# Side-chain swaps in a minibinder and their predicted effects

The target is the cyclic-phosphate processing Receiver domain-containing protein.

Target sequence: MLCIGRIFKLERESKMNVYMDDQRSCPFGYVSATTVECALQMVRNYDVNILSLDFNMGWRAKNGLDFVEAFCTEGLYVNEIHLHTNDVIGMHKMKQRMDKGKEEGEINPHLVVKYVGS

Starting binder sequence: NLITLSPAQARRKMARNKDLMDARFENFKEKVKKAKSEEEILALKERYEEIVDGARAVVEKLDSKEVKDNFEDLQKDFNKKMDITIKEALA

This is the structural model for those sequences.
Amino acid sequence: MLCIGRIFKLERESKMNVYMDDQRSCPFGYVSATTVECALQMVRNYDVNILSLDFNMGWRAKNGLDFVEAFCTEGLYVNEIHLHTNDVIGMHKMKQRMDKGKEEGEINPHLVVKYVGS
Amino acid sequence: NLITLSPAQARRKMARNKDLMDARFENFKEKVKKAKSEEEILALKERYEEIVDGARAVVEKLDSKEVKDNFEDLQKDFNKKMDITIKEALA
Repeated sequence: MLCIGRIFKLERESKMNVYMDDQRSCPFGYVSATTVECALQMVRNYDVNILSLDFNMGWRAKNGLDFVEAFCTEGLYVNEIHLHTNDVIGMHKMKQRMDKGKEEGEINPHLVVKYVGS
Repeated sequence: NLITLSPAQARRKMARNKDLMDARFENFKEKVKKAKSEEEILALKERYEEIVDGARAVVEKLDSKEVKDNFEDLQKDFNKKMDITIKEALA
């Protein structure tokens, strides 16, 4: 399935919200990304408003910390990040990595990160 | 796979690239003011070159000459500003 095809339908809309989760249903008003790579492609190529991240993305798959590492090292931009994982350790590691990225100038120092749970 | 951007998407991407580069430069300046040695300042320059190179790698994969050219100009300007800041700090 081509990740880009879903995004094409949304070009008329002023805002794009992305929900990265391998299992849960995407909330209304969000575009689903069922893998880390799909979510990265969306953020690399489009102006994403809210990016909602899980930590556990499935067996043998890249996880939410892998996403955040790439997000930081690639200097990617979204307006706001929500952490919707129930994995407290994974959530902390993702937040800590983004805090480092903000401190070092890798990513927007004013990036809003909210814990919202699943 | 190359991603083709609409004119509006390209404009937004360039605006975000500029905003982020401006924020990075302000962050760099703040760190240079707190640095305690020439060695630390030169390490900061190398680190920020690495950060911008990481962002450039993503931009280079986009199918938009305009966005790529704009980023090249932003990077050249950023590097020039870093060099000026370093020279002033070591004077």

All structures and outcomes are computed rather than measured, each effect reflecting how a model rates the predicted interface.

## 1. Candidate R11K+I51M+V58I

What R11K+I51M+V58I produces is far weaker predicted binding than the starting design, which remains the reference, meaning the best design so far. In the binder's second helix, Ile51 rests against target Glu106, and Val58 against target Arg44, Glu74 and Leu76. Binder Arg11, in the first helix, has no stable partner. The variant cannot be placed reliably on the target. Larger side chains at 51 and 58 may crowd a close fit, but no single swap can be blamed.

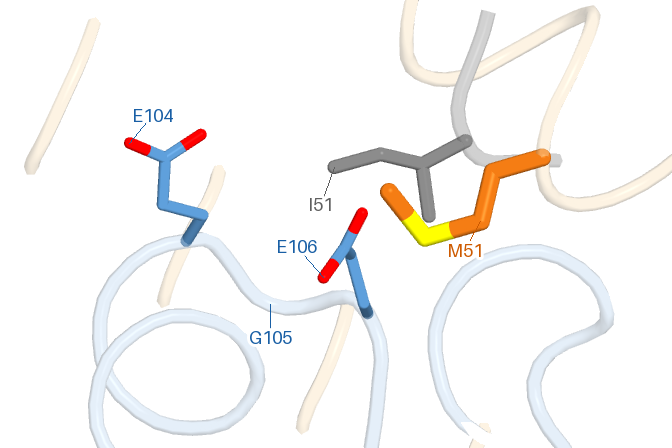
I51M beside target Glu104, Gly105 and Glu106, with the old side chain gray, the new one orange and target residues blue. Here and below, any dashes link polar atoms that lie close in one sampled model; the text goes by what most predictions agree on, which may be fewer bonds.

## 2. Candidate S6N+R16M+A23Y

The S6N+R16M+A23Y mutant is expected to bind far less avidly than the reference and is set aside. In the binder's first helix, Arg16 forms a salt bridge with target Asp47 and leans on Tyr77, while Ala23 meets target Pro109. Binder Ser6 lies in a loop without lasting contact. No dependable complex emerges. Methionine removes a charge pair and tyrosine puts a ring where a methyl group fits, and either could contribute.

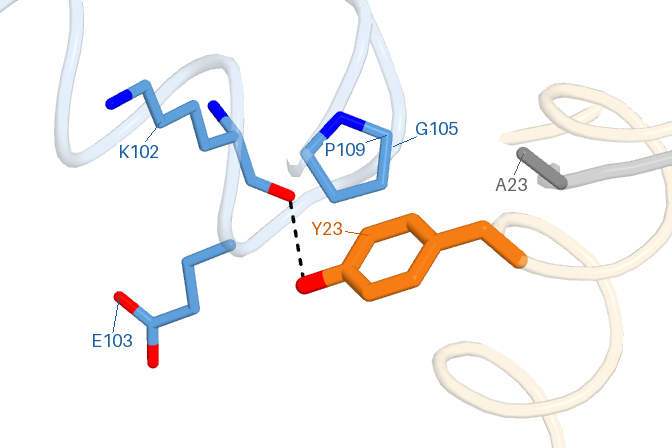
A23Y with target Lys102, Glu103, Gly105 and Pro109.

## 3. Candidate Q9K

The binder bearing Q9K underperforms the reference in the prediction and is not kept. Gln9, in the binder's first helix, only grazes target Glu11 and Tyr46. Lysine forms a salt bridge with that glutamate. Farther away, binder Ile51 gains contact with target Glu104, while binder Val58 loses target Arg44. These contacts do not clearly explain the decline, but they show that a new salt bridge need not improve a design.

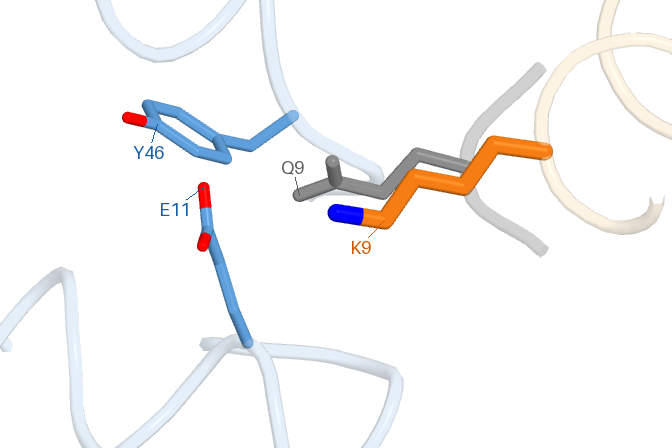
Q9K with target Glu11 and Tyr46.

## 4. Candidate L5S+D19E+A55N

With L5S+D19E+A55N, modelled binding comes out stronger, and this candidate becomes the reference. In the binder's first helix, Asp19 has no regular partner, whereas the longer Glu19 lies against target Tyr77 and hydrogen-bonds to it. In the second helix, Ala55 scarcely reaches target Thr73 and Glu74, whereas Asn55 hydrogen-bonds to the backbone of target Glu74 and meets Gly75. Binder Leu20 also gains contact with that glycine, and loop position 5 stays peripheral. The added polar reach at 19 and 55 plausibly helps, though neither swap is tested alone.

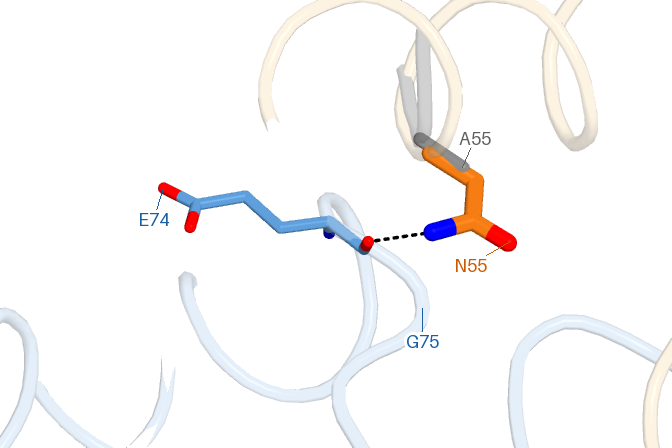
A55N with target Glu74 and Gly75.

## 5. Candidate G54R

Computationally, the binder carrying G54R binds more favorably than the reference and replaces it. Gly54, in the binder's second helix, hardly meets target Thr73 and Glu74. Arginine lies along target Thr73, hydrogen-bonds to its backbone and forms a salt bridge with Glu106. A side chain compatible with this acidic patch apparently outweighs losses elsewhere: the packing of binder Glu19 and Leu20 against target Tyr77 and Gly75, respectively, and the bond from binder Tyr48 to the target's Glu104 backbone.

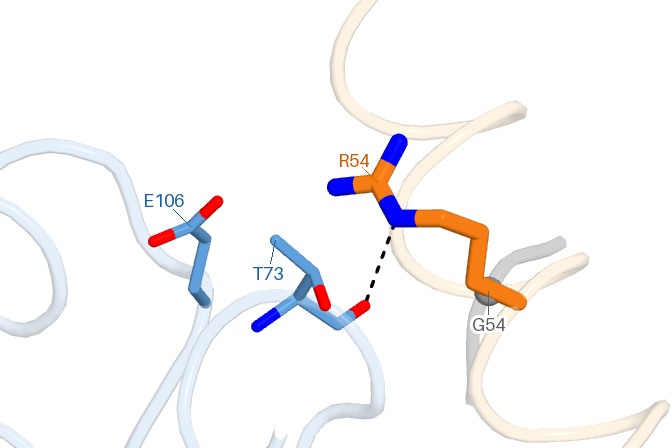
G54R with target Thr73 and Glu106.

## 6. Candidate R16K

Predicted affinity is maintained following R16K, and the reference stands. Lysine at this first-helix position still contacts target Asp47 and Tyr77, but trades arginine's salt bridge with Asp47 for a hydrogen bond to target Asn79. The salt bridge therefore seems replaceable, at least while the packing persists.

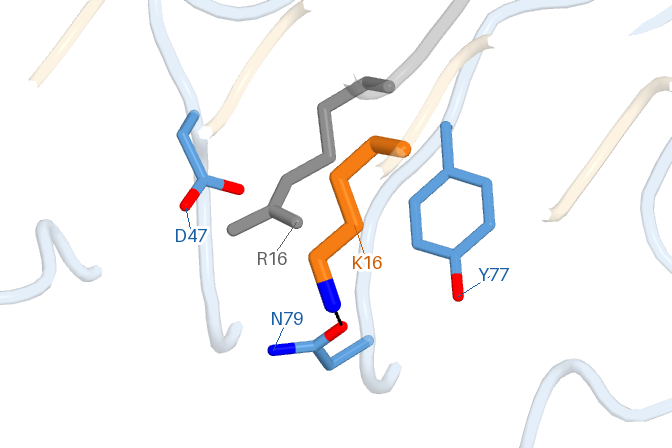
R16K with target Asp47, Tyr77 and Asn79.

## 7. Candidate R12S+K31R+R54E

What R12S+K31R+R54E produces is weaker predicted binding, so the reference is unchanged. In the binder's first helix, Ser12 hydrogen-bonds to target Asp47 in place of a salt bridge, and Arg31 fails to keep lysine's salt bridge with target Glu103. Binder Glu54 gives up arginine's bonds to target Thr73 and Glu106 and brings negative charge to an acidic region. The lost charge pairing is a likely cause, but the share of each swap is unknown.

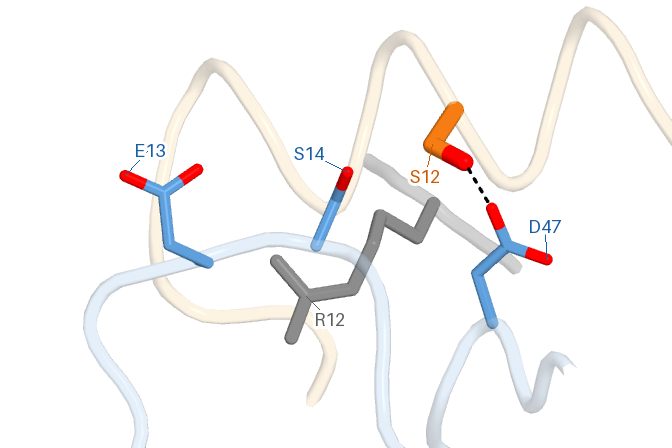
R12S with target Glu13, Ser14 and Asp47.

## 8. Candidate R12K

The R12K mutant is expected to bind much as the reference does and is not adopted. Binder Lys12 stays against target Asp47 without forming arginine's salt bridge. That pairing appears to add little, provided a long, positively charged side chain remains.

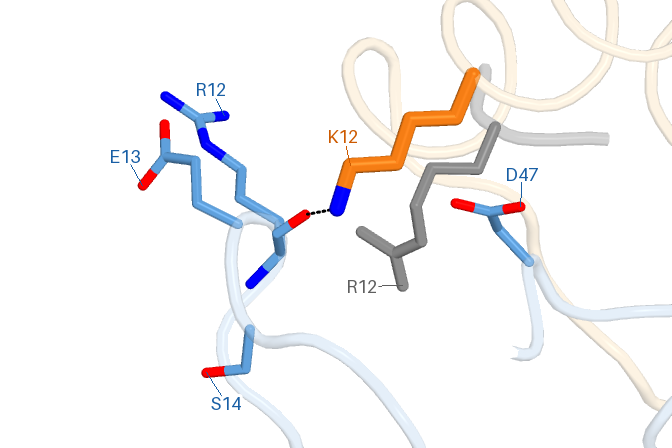
Binder swap R12K with target Arg12, Glu13, Ser14 and Asp47.

## 9. Candidate I51A

The binder bearing I51A falls far short of the reference in the model and is discarded. Binder Ile51 covers target Gly105 and Glu106, and with alanine there the binding arrangement becomes uncertain. Because glycine leaves its backbone accessible, the branched hydrocarbon of isoleucine probably supplies close packing that a methyl group cannot.

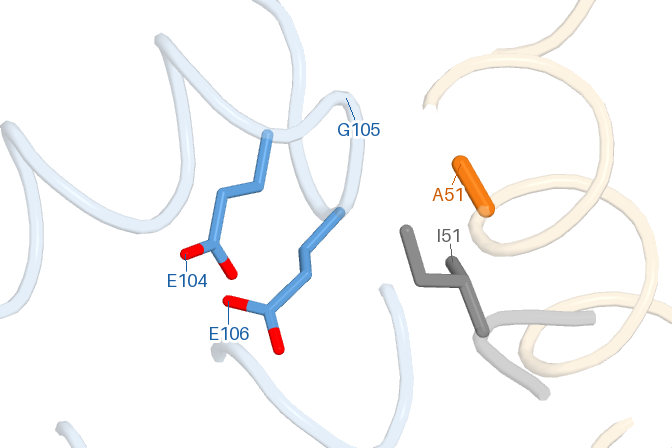
I51A with target Glu104, Gly105 and Glu106.

## 10. Candidate R24Y

With R24Y, computed binding comes out far weaker than for the reference, which is retained. Arg24, in the binder's first helix, hydrogen-bonds to the backbone of target Gly105 and Glu106. The tyrosine variant has no trustworthy placement. Arginine can donate hydrogen bonds to neighboring carbonyls at once, an arrangement that a rigid ring with one hydroxyl is unlikely to reproduce.

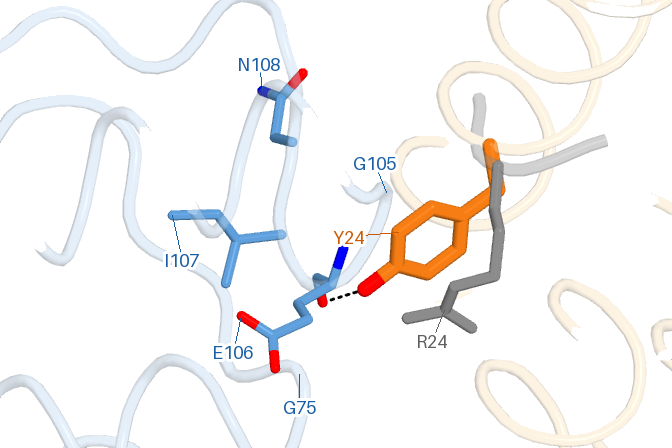
R24Y with target Gly75, Gly105, Glu106, Ile107 and Asn108.

## 11. Candidate R12E+R16F+R24K

Computationally, the binder carrying R12E+R16F+R24K binds far less favorably than the reference and is dropped. The swaps remove the binder arginines that pair with target Asp47, along with the one that holds the target backbone at Gly105 and Glu106. The new contacts cannot be modelled with confidence. Loss of binder Arg24 is a reasonable suspect given candidate 10, but the charge reversal at 12 and the ring at 16 may also matter.

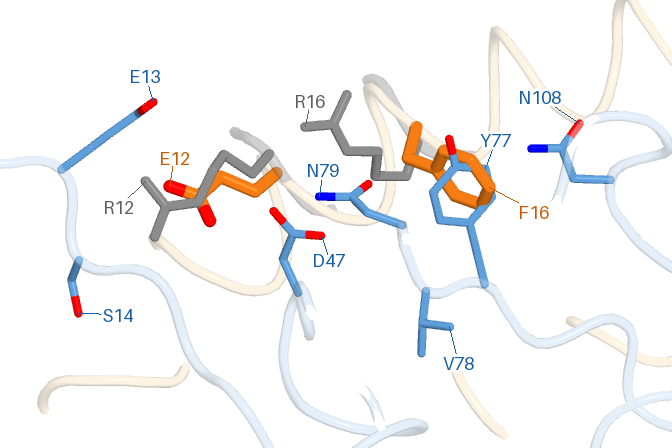
R16F and R12E, with the variant laid onto the earlier design's pose, near target Glu13, Asp47, Tyr77 and Asn79.

## 12. Candidate V58R

Predicted affinity decreases sharply following V58R, and the reference keeps valine. Binder Val58 nestles against target Arg44 and Glu74. Arginine instead bonds to the target's Glu74 backbone and touches Leu76. Binder Arg16 and Leu62 gain contacts, but binder Lys13 loses its backbone bonds to target Val43 and Arg44, and binder Asn55 its packing against target Gly75. A long cation near target Arg44 may disturb a site better suited to a compact, nonpolar group.

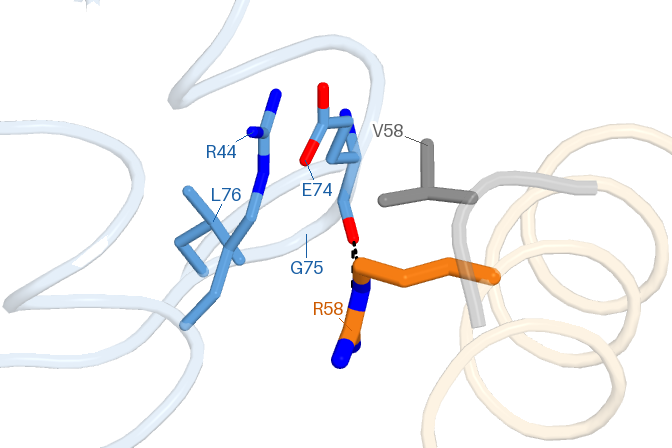
V58R with target Arg44, Glu74, Gly75 and Leu76.

## 13. Candidate N1H+L2M+R54H

What N1H+L2M+R54H produces is essentially unaltered predicted binding, leaving the reference in place. The binder's first two residues go from marginal contact to nothing steady, and His54 lacks arginine's bonds to target Thr73 and Glu106. Binder Lys13 also loses its backbone bonds. Meanwhile, binder Arg16 bonds to the backbone of target Val48 and Tyr77, and binder Glu19 regains packing against that tyrosine. These gains may compensate, and Arg54 is not indispensable in this combination.

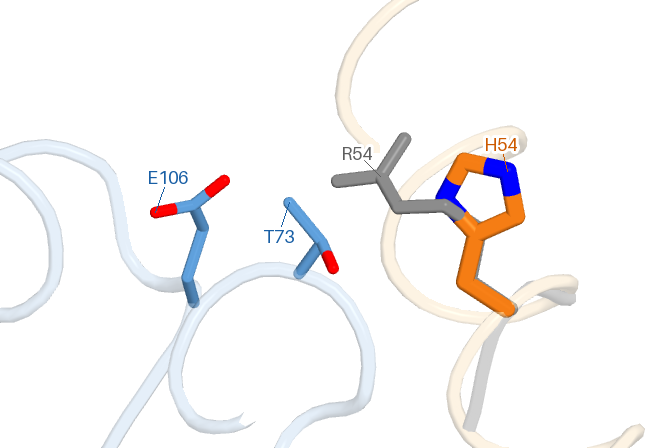
R54H with target Thr73 and Glu106.

## 14. Candidate R47Q

The R47Q mutant is predicted to bind about as well as the reference and is not carried forward. Arg47, in the binder's second helix, pairs with target Glu104 and Glu106 in the starting design but only brushes Glu104 in the reference. Glutamine hydrogen-bonds to that residue's backbone, while binder Lys13 loses its bonds to the target. The charge at 47 seems to contribute little in this background.

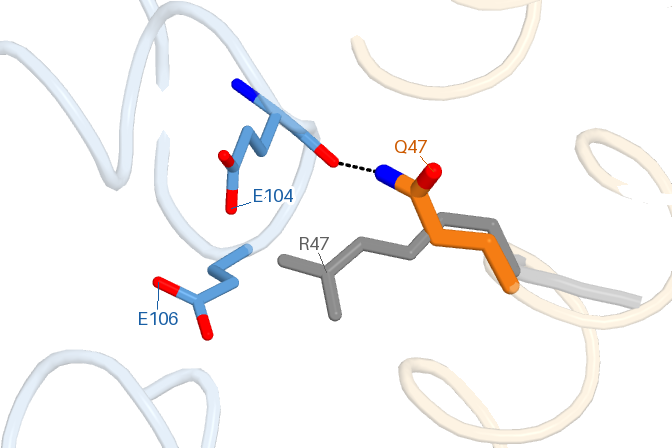
R47Q with target Glu104 and Glu106.

## 15. Candidate K13S

The binder bearing K13S performs like the reference in the model, so lysine stays. Serine at this first-helix position does not reach the backbone of target Val43 and Arg44, where lysine forms hydrogen bonds. Binder Tyr48 regains its bond to target Glu104, and binder Val58 its contact with target Leu76. The lysine's bonds appear either minor or readily offset.

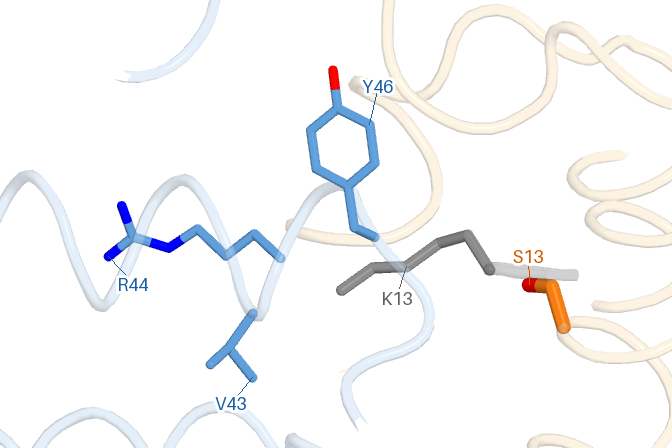
K13S with target Val43, Arg44 and Tyr46.

## 16. Candidate R24H+N55E+L62F

With R24H+N55E+L62F, predicted binding comes out far weaker, and the reference holds. Before the swaps, binder Arg24 bonds to the target backbone at Gly105 and Glu106, binder Asn55 does so at Glu74 and Gly75, and binder loop residue Leu62 touches target Asn45. Afterward, the model settles on no reliable complex. Histidine lacks arginine's reach, glutamate lacks asparagine's hydrogen-bond donor, and phenylalanine adds bulk, but these possible costs cannot be separated.

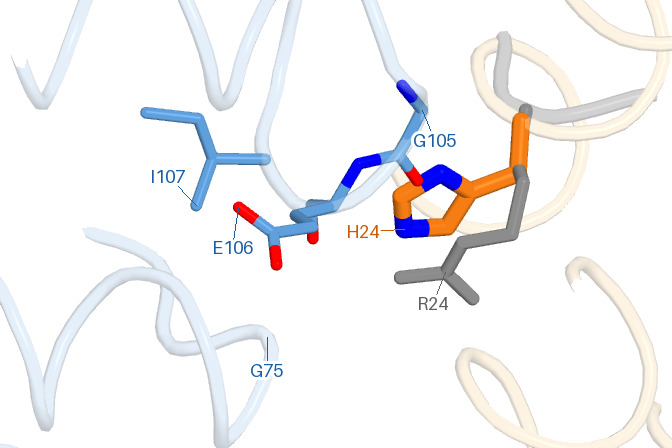
R24H, with the variant laid onto the earlier design's pose, near target Gly75, Gly105, Glu106 and Ile107.

## 17. Candidate R16E+K33A+Y48F

Computationally, the binder carrying R16E+K33A+Y48F binds more favorably and becomes the reference. Binder Glu16 stays against target Tyr77 and finds a new salt bridge with target Lys15, despite lying near the like-charged Asp47. In the binder's second helix, Phe48 only skims target Gly105, where tyrosine sat closely, and first-helix position 33 has no steady contact in either form. Binder Glu19 and Val58 gain packing against target Tyr77 and Leu76, respectively, while binder Lys13 loses its backbone bonds. The new charge pair and packing may explain the gain, but no swap is isolated.

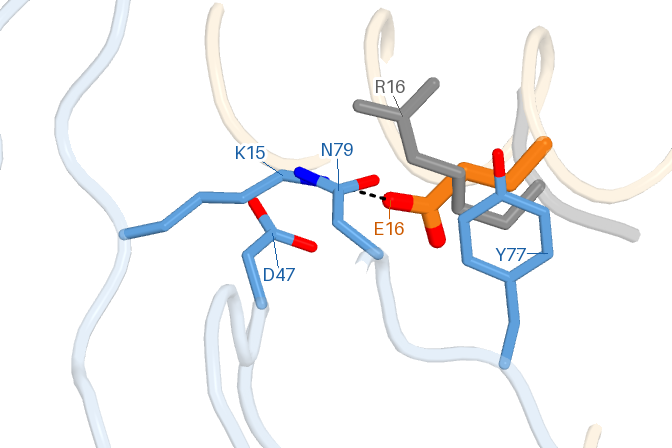
R16E with target Lys15, Asp47, Tyr77 and Asn79.

## The final design and what the target favors

Candidate 17 is the best design overall. It carries L5S+R16E+D19E+K33A+Y48F+G54R+A55N, has a confidently modelled interface and is predicted to bind far better than the start.

Final binder sequence: NLITSSPAQARRKMAENKELMDARFENFKEKVAKAKSEEEILALKERFEEIVDRNRAVVEKLDSKEVKDNFEDLQKDFNKKMDITIKEALA

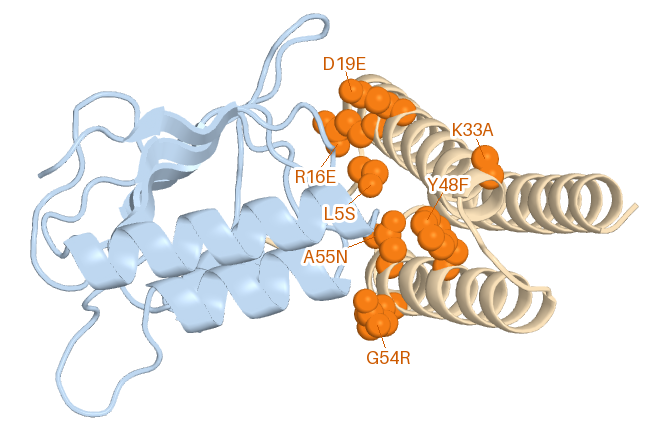
The whole final complex, with the target pale blue, the binder pale orange and side chains that differ from the start as orange spheres.

The predictions favor a binder that fits closely against the target's loops around Gly75 and Gly105 and hydrogen-bonds to their backbone. Single swaps give the clearest support to binder Arg24 as a donor to target Gly105 and Glu106, to Ile51 as a branched, nonpolar cover for the same stretch, and to compact Val58 against target Arg44, Glu74 and Leu76. At binder position 54, arginine is preferred to glycine and pairs with target Glu106, although histidine is tolerated in one combination.

Combined swaps give less direct support to binder Asn55, bonding to the backbone of target Glu74 and Gly75, and to binder Glu19 beside target Tyr77. Binder position 16 accepts flexible side chains of either charge that stay against that tyrosine, while positions 13 and 47 tolerate the neutral polar residues tried.

The predictions disfavor replacing binder Arg24, shrinking Ile51, placing a long cation at 58 or putting lysine at 9. A new salt bridge or hydrogen bond is not sufficient evidence of improvement, and is best judged together with the packing and backbone contacts that survive around it.